# Substitutions in a minibinder against a bacterial ACT domain protein

The starting design is an 80-residue minibinder, built from strands and a helix, with no well-defined position on its target, a bacterial ACT domain protein. All structures and binding outcomes here are predictions, with no experimental measurements behind them.

Target sequence: MALRGGTDLQELLASMEASVSEESFVFCCFPNGSIEALAEHHPLGLFWENEGLTAILSLESAGRAGVETEPSFRRISLAVHSSLEAVGLTAAISSALAEAGISANVVAAFYHDHIFVQDEKAELALDTLQALSRSAKLTLK

Starting design: DAVELLAAYYDEDEREFVFILRQGDETETLRMDYEEVDAFMRKGSIQFGPNVEARPMLLWDEETDSWGFALSIRFLDDDR

The two are predicted to dock like this:
Amino acid sequence: MALRGGTDLQELLASMEASVSEESFVFCCFPNGSIEALAEHHPLGLFWENEGLTAILSLESAGRAGVETEPSFRRISLAVHSSLEAVGLTAAISSALAEAGISANVVAAFYHDHIFVQDEKAELALDTLQALSRSAKLTLK
Amino acid sequence: DAVELLAAYYDEDEREFVFILRQGDETETLRMDYEEVDAFMRKGSIQFGPNVEARPMLLWDEETDSWGFALSIRFLDDDR
Repeated sequence: MALRGGTDLQELLASMEASVSEESFVFCCFPNGSIEALAEHHPLGLFWENEGLTAILSLESAGRAGVETEPSFRRISLAVHSSLEAVGLTAAISSALAEAGISANVVAAFYHDHIFVQDEKAELALDTLQALSRSAKLTLK
Repeated sequence: DAVELLAAYYDEDEREFVFILRQGDETETLRMDYEEVDAFMRKGSIQFGPNVEARPMLLWDEETDSWGFALSIRFLDDDR
């Protein structure tokens, strides 16, 4: 099942349902970390950067791990099923958020996209994505 | 045919990540221990278009209560 095509993006935008997490998260980089060691903190995510292994931790996990809990982020999750279309959908979302003055960390999973924005901008980010979806719905008509 | 992830989980008894993948009519099971996943994730990034870089990552899937793979997406600044 391939999702490549011009109209596929507009349909994904129109049908995406964004929800914002109740829980906040931090991104913390461990220069000497390993996946096995950091898994003990039950991170939401793990990825390598040039500076080390970065973990996405809930505030509770961050507290137990003794790491800084600011800045903190809320997770916005998209309910659409996306695969290779994730790059196009991700680009559209990032552009809309940037126009609204919102910096976002984007995670494209196999089934769903997730967007992390600072706590204080989560409501504006959700509003921005809902507006983008409404605009896409009008374009499909 | 695109590769579709059918299932992803962590097998506690074997201490392995298990991925069940489908491409067309074929289904494959891939097993990787922590060291293999670490080595895979360190190998680098994928460039999409002129300004987008992606890095592989592990992401916790709350629906399956297990690990899955995802891409951390970074938008690159132009002309640096």

Each round alters the running best, which at first is the starting design. Residues belong to the binder unless identified as the target's.

## Round 1

Q: Up, down, or flat: how do R42Y, R55A, W60I and F75T together affect predicted binding?

A: Down. The variant gives up arginines in the helix and strand 5, and aromatic rings in strands 5 and 6. Neither design settles on the target, so contacts cannot explain the drop.

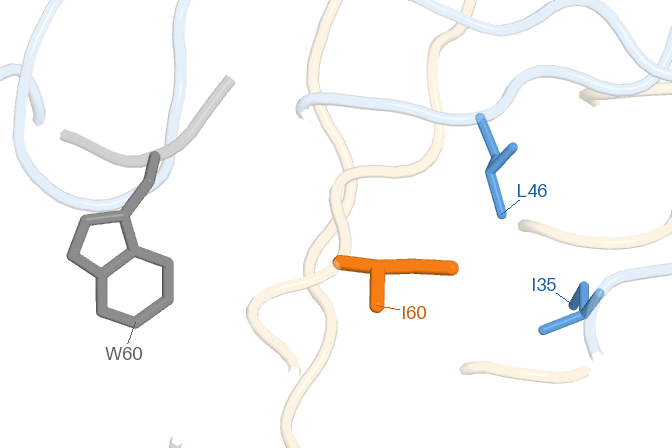
W60I near target I35 and L46, with the old binder laid onto the new pose; the old side chain is gray, the new one orange and target residues blue. In every panel, a dashed line is a polar contact in that particular model; some don't hold up in repeat predictions, and the text doesn't count them.

## Round 2

Q: May I ask whether D38W with L59Y is bad news for predicted binding?

A: No, neither good nor bad. The variant does find a position, with W38 in the helix resting against target W48. On strand 5, Y59 lies against target L44, V107, H114 and F116 and hydrogen-bonds to target R75. Rings seem suited to these largely nonpolar surfaces, but bring no net gain and are not kept.

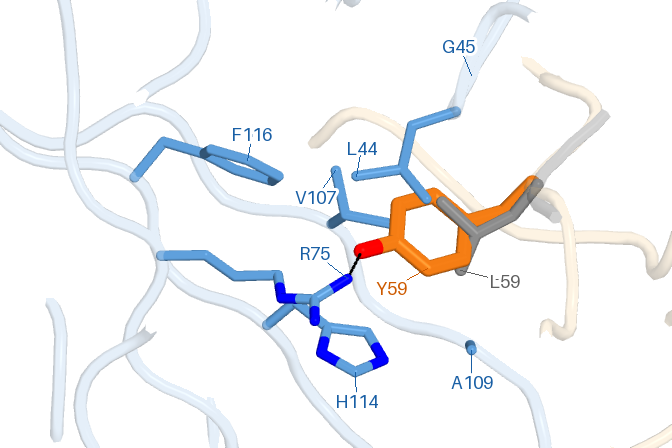
L59Y among target L44, R75, V107, H114 and F116.

## Round 3

Q: Is the variant with R15K and L71V predicted to bind more strongly than the running best?

A: No, it is equivalent. Lysine keeps the positive charge on strand 2, and valine shortens a nonpolar side chain on strand 6. These conservative changes leave the binder's placement uncertain.

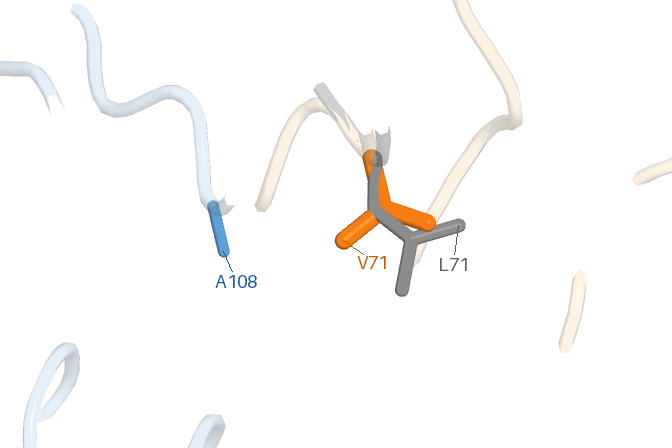
L71V beside target A108.

## Round 4

Q: Would E4Q, M41L, L59I and E62K hurt the binder's grip on the target?

A: Yes, they are expected to weaken it. A negative charge is removed on strand 1, another is reversed in a loop, and two nonpolar side chains change shape. With no reliable placement before or after, the cause is unclear.

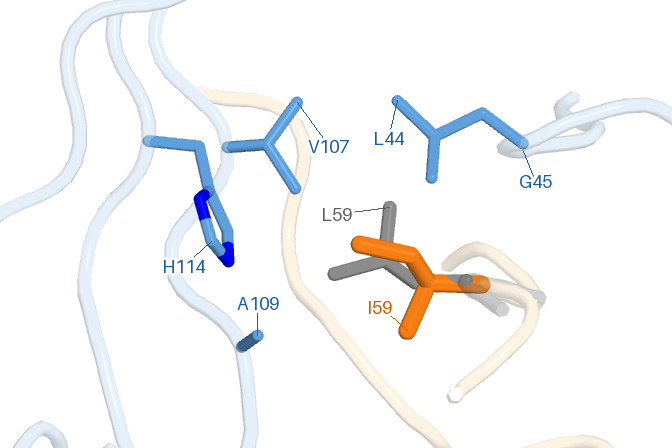
L59I near target L44, V107 and H114.

## Round 5

Q: Would the variant with F69P and I73L outcompete the running best for the target?

A: Plausibly not; they look evenly matched in the prediction. Both positions lie on strand 6. Proline usually disrupts a strand, but a binder that has not settled on its target may have little to lose.

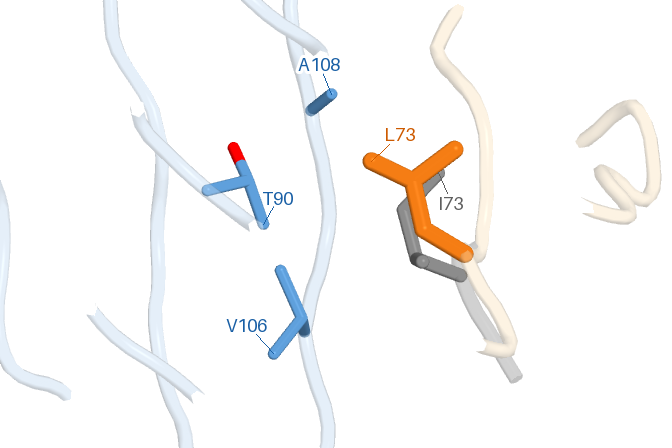
I73L near target T90, V106 and A108.

## Round 6

Q: True or false: the variant with M41Q and L59M would outperform the running best in binding.

A: False, the two are predicted to tie. The variant takes up a position in which Q41 grazes target W48 and the flexible M59 nestles against target L44, V107 and H114. Tyrosine reaches the same patch in round 2, likewise without an overall gain.

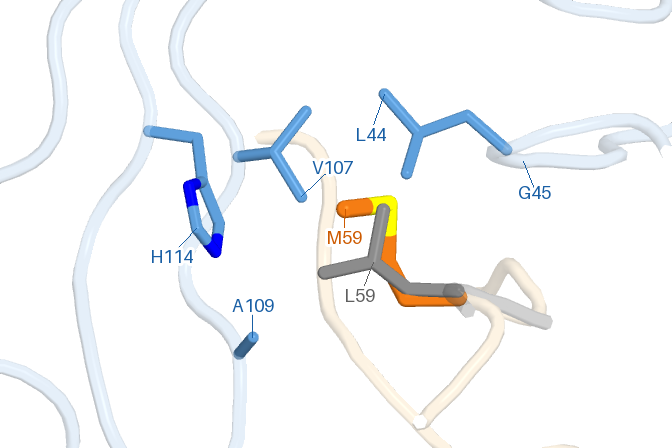
L59M beside target L44, V107 and H114.

## Round 7

Q: Up, down, or flat: what do L6A and L71F do to computed binding?

A: Flat. One nonpolar side chain shrinks on strand 1 while another grows on strand 6. Neither design has a dependable interface to compare.

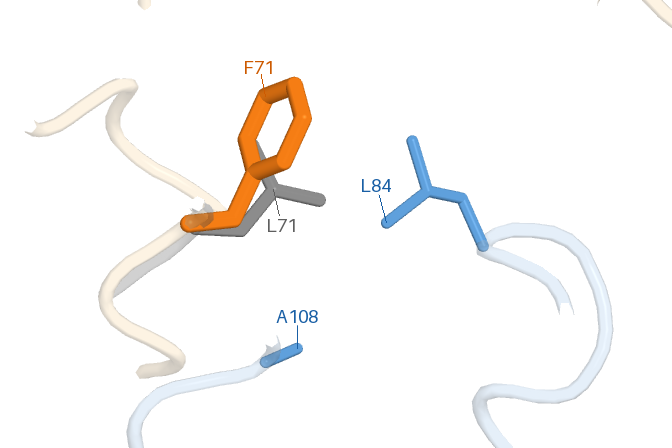
L71F near target L84 and A108.

## Round 8

Q: If you don't mind my asking, is W67L with I73F bad news for binding?

A: Yes, the prediction is bad news. Strand 6 loses a large ring near one end and gains a ring near the other. Either could disturb packing, but the placement stays unresolved and no contact confirms this.

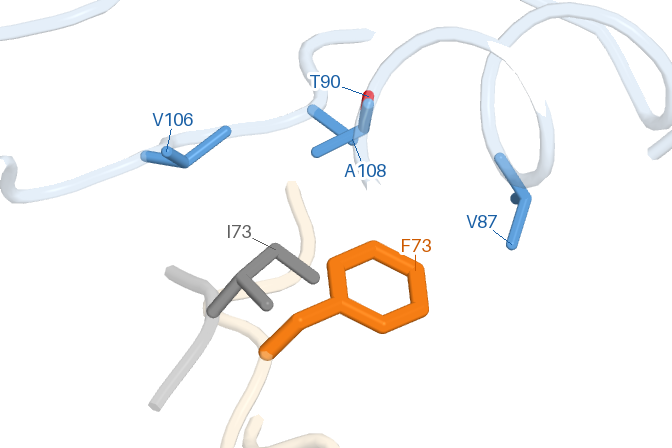
I73F near target V87, T90, V106 and A108.

## Round 9

Q: Is the variant with M41F, W60T, L71F and F75T a stronger binder than the running best?

A: No, it is predicted to be weaker. It too lacks a clear position on the target. As in round 1, both W60 and F75 lose their rings, which hints that at least one matters, though neither is changed alone.

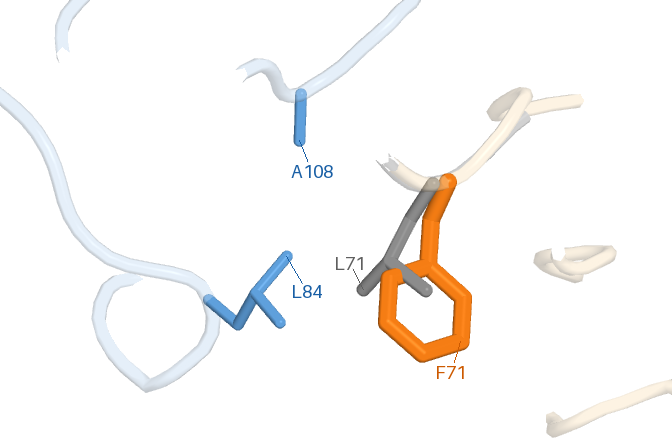
L71F with target L84 and A108.

## Round 10

Q: Would P56M hurt the binder's hold on the target?

A: Yes, it would weaken modelled binding. Proline restricts the backbone, so a flexible methionine may loosen this part of strand 5, although there are no trustworthy contacts to check. The starting design remains the running best.

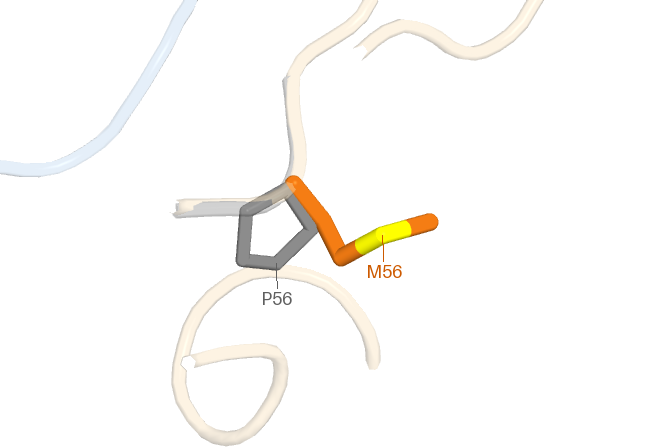
P56M, with no target residue close enough to be drawn.

## Round 11

Q: Would the S72K variant outcompete the running best for the target?

A: Yes, going by the prediction, it plausibly would. The previously unplaced binder now has a defined position, with K72 on strand 6 lying against target F47 and N105 and hydrogen-bonding to the latter.

Lysine probably suits this spot because it reaches much farther than serine, offering a hydrocarbon stem to the ring and a polar tip to the amide. As the only substitution, S72K earns the credit and is carried forward.

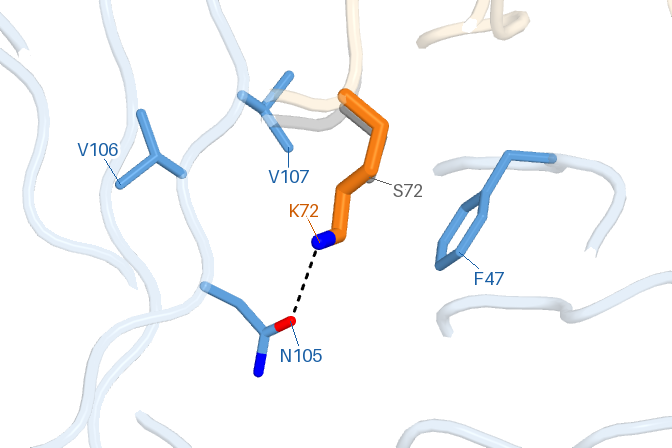
S72K beside target F47, N105, V106 and V107.

## Round 12

Q: True or false: the variant with A7D, D38E, R42K and T64R would bind better than the running best.

A: True, it is predicted to outperform it. In the helix, D38 touches target I35 and W48 and hydrogen-bonds to that tryptophan. The longer E38 still touches both, adds target S34, and hydrogen-bonds to the backbone of target I35 instead. K42 leans on target W48 as arginine does, while M41 loses contact with target I35.

Elsewhere, D7 keeps alanine's light touch on target F110, and both D7 and the loop residue R64 newly brush target Y111. Glutamate's extra reach may help, but its effect is not isolated. All four substitutions are carried forward.

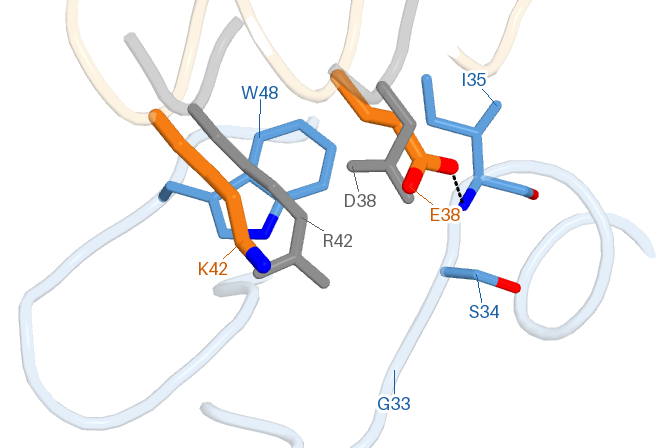
D38E and R42K near target G33, S34, I35 and W48.

## Round 13

Q: Up, down, or flat: how does I73L alone affect predicted binding?

A: Flat. Both residues contact target V106 and A108 and form a backbone hydrogen bond with that valine. Leucine also reaches target T90, while L59 loses its contact with target V107. Gain and loss may cancel, and I73 stays.

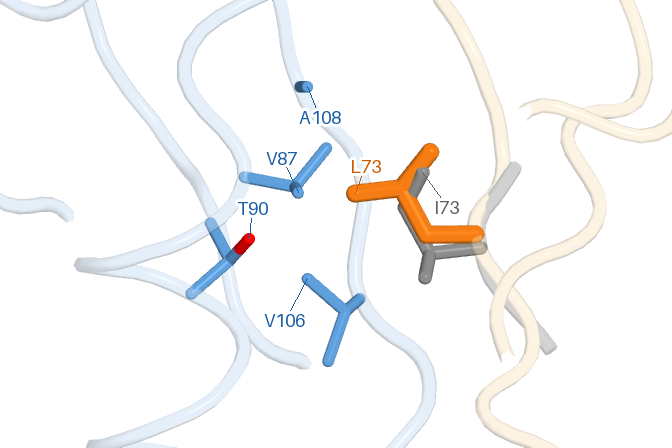
I73L among target V87, T90, V106 and A108.

## Round 14

Q: Might I ask whether D7W with W67R is bad news for binding?

A: Yes, it is predicted to be very bad news. In the running best, D7 only skims target F110 and Y111, whereas W67 on strand 6 covers target P43 and L46. The variant has no reliable placement. Putting a charge against that nonpolar patch is a likely cause, though the added bulk at position 7 could contribute.

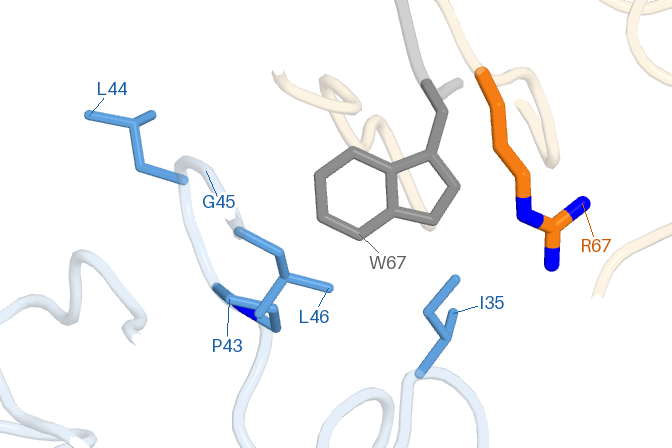
W67R near target I35, P43, L44 and L46.

## Round 15

Q: Is the G68I variant a stronger binder than the running best?

A: No, it is computed to be far weaker. G68 on strand 6 makes no lasting contact with the target. Isoleucine gains only a glancing one with target F110, and L58 on strand 5 stops packing against target L46. A bulky, branched side chain here may shift how the strands sit on the target.

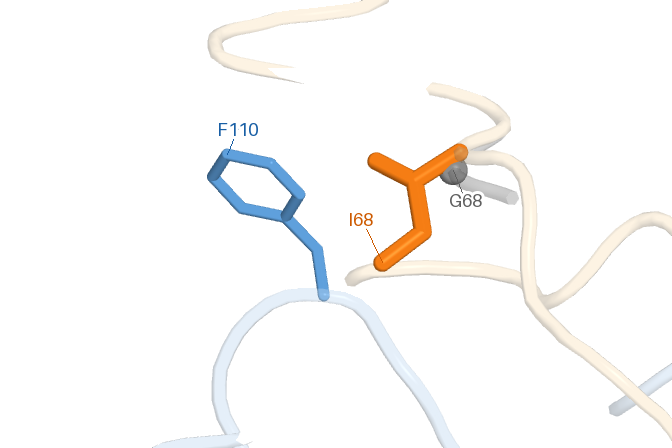
G68I beside target F110.

## Round 16

Q: Would E38Q, A70S, L71P and K72I hurt the binder's grip?

A: Yes, they are expected to weaken it severely. Beforehand, E38 holds target S34, I35 and W48, A70 meets target A109, L71 makes a backbone hydrogen bond with target A108, and K72 engages target F47 and N105. Afterwards the binder has no settled position.

Proline lacks the backbone NH used in strand pairing, and isoleucine cannot replace lysine's side-chain hydrogen bond. Both are plausible causes, but the four changes cannot be separated.

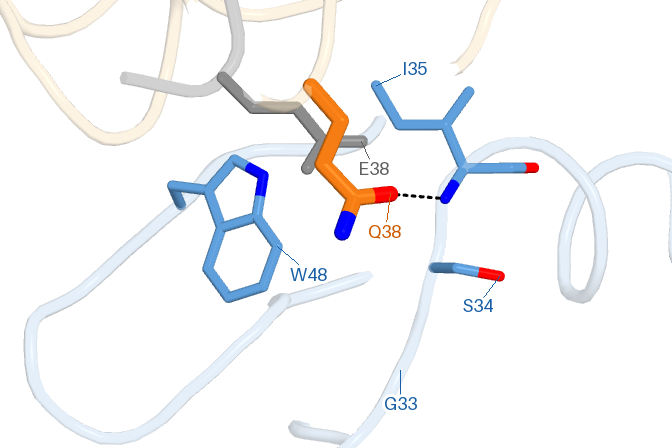
E38Q near target G33, S34, I35 and W48.

## Round 17

Q: Would the variant with E38L, L58A, W60R and E62L outcompete the running best?

A: No, the prediction has it losing by a wide margin. In the running best, L58 and W60 pair their backbones with target L46 and L44 and pack against those same residues. E38 hydrogen-bonds to the backbone of target I35, and E62 forms a salt bridge with target R75.

The variant cannot be placed reliably. Leucine can make neither glutamate's polar bond, alanine covers less surface, and arginine brings charge to a nonpolar spot, so several losses may add up.

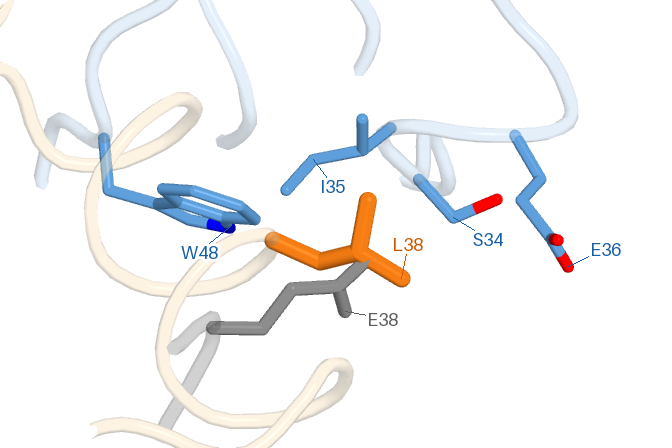
E38L near target S34, I35, E36 and W48, with the variant laid onto the earlier design's pose.

## Round 18

Q: True or false: the variant with V37M and S45P would outperform the running best in binding.

A: True, it is predicted to outperform it by far. The substituted residues' own contacts do not explain this: M37 in the helix only grazes target I35, as valine does, and loop position 45 has no lasting contact before or after.

The gains appear elsewhere, with F48 now against target L84 and E85, and L71 against target L84. Proline may stiffen the loop, or methionine may adjust the helix's packing, in a way that brings those residues closer. Both substitutions are kept.

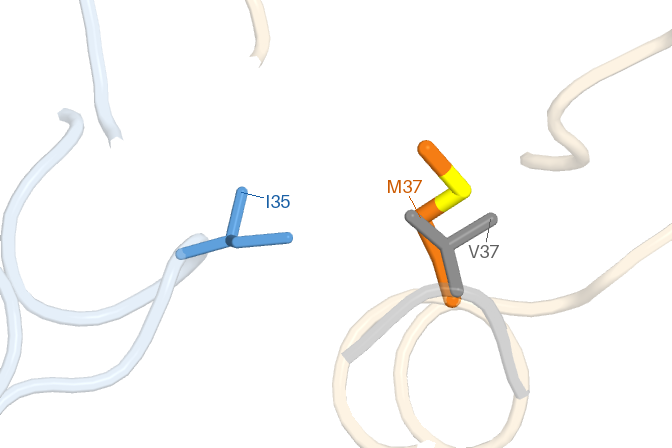
V37M beside target I35.

## The best design

The round 18 variant is the overall best, with a confidently modelled interface and far better predicted binding than the start. It carries A7D, V37M, D38E, R42K, S45P, T64R and S72K.

Final design: DAVELLDAYYDEDEREFVFILRQGDETETLRMDYEEMEAFMKKGPIQFGPNVEARPMLLWDEERDSWGFALKIRFLDDDR

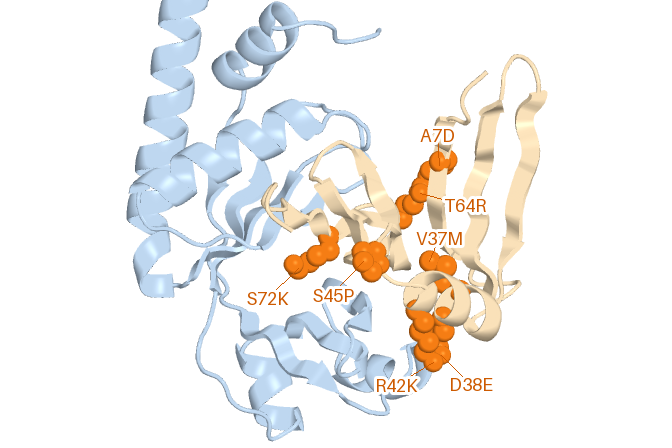
The whole final complex, with the target pale blue, the binder pale orange and side chains that differ from the start as orange spheres.

## What this target wants

The predictions favor two binder strands that pair backbone to backbone with the target: L58 and W60 with target L46 and L44, and L71 and I73 with target A108 and V106. Nonpolar side chains surround these bonds, including L59 on target L44 and V107, W67 on target P43 and L46, F48 on target L84, E85 and V87, and F75 on target T90, A91 and S94. Position 73 accepts isoleucine or leucine.

They also favor polar side chains with reach. Lysine at 72, meeting target F47 and N105, is the only gain traced to a single substitution. E38 bonds to the backbone of target I35 and joins M41 and K42 around target W48, while E62 and R15 pair with the opposite charges of target R75 and E36. M37 and P45 are favored together, apparently through an indirect effect.

The predictions argue against isoleucine in place of G68 and, in the starting design, methionine in place of P56. Less certainly, because these changes come in groups, they discourage proline at 71, arginine at 60 or 67, trimming L58 or F75, and nonpolar replacements for E38, E62 or K72.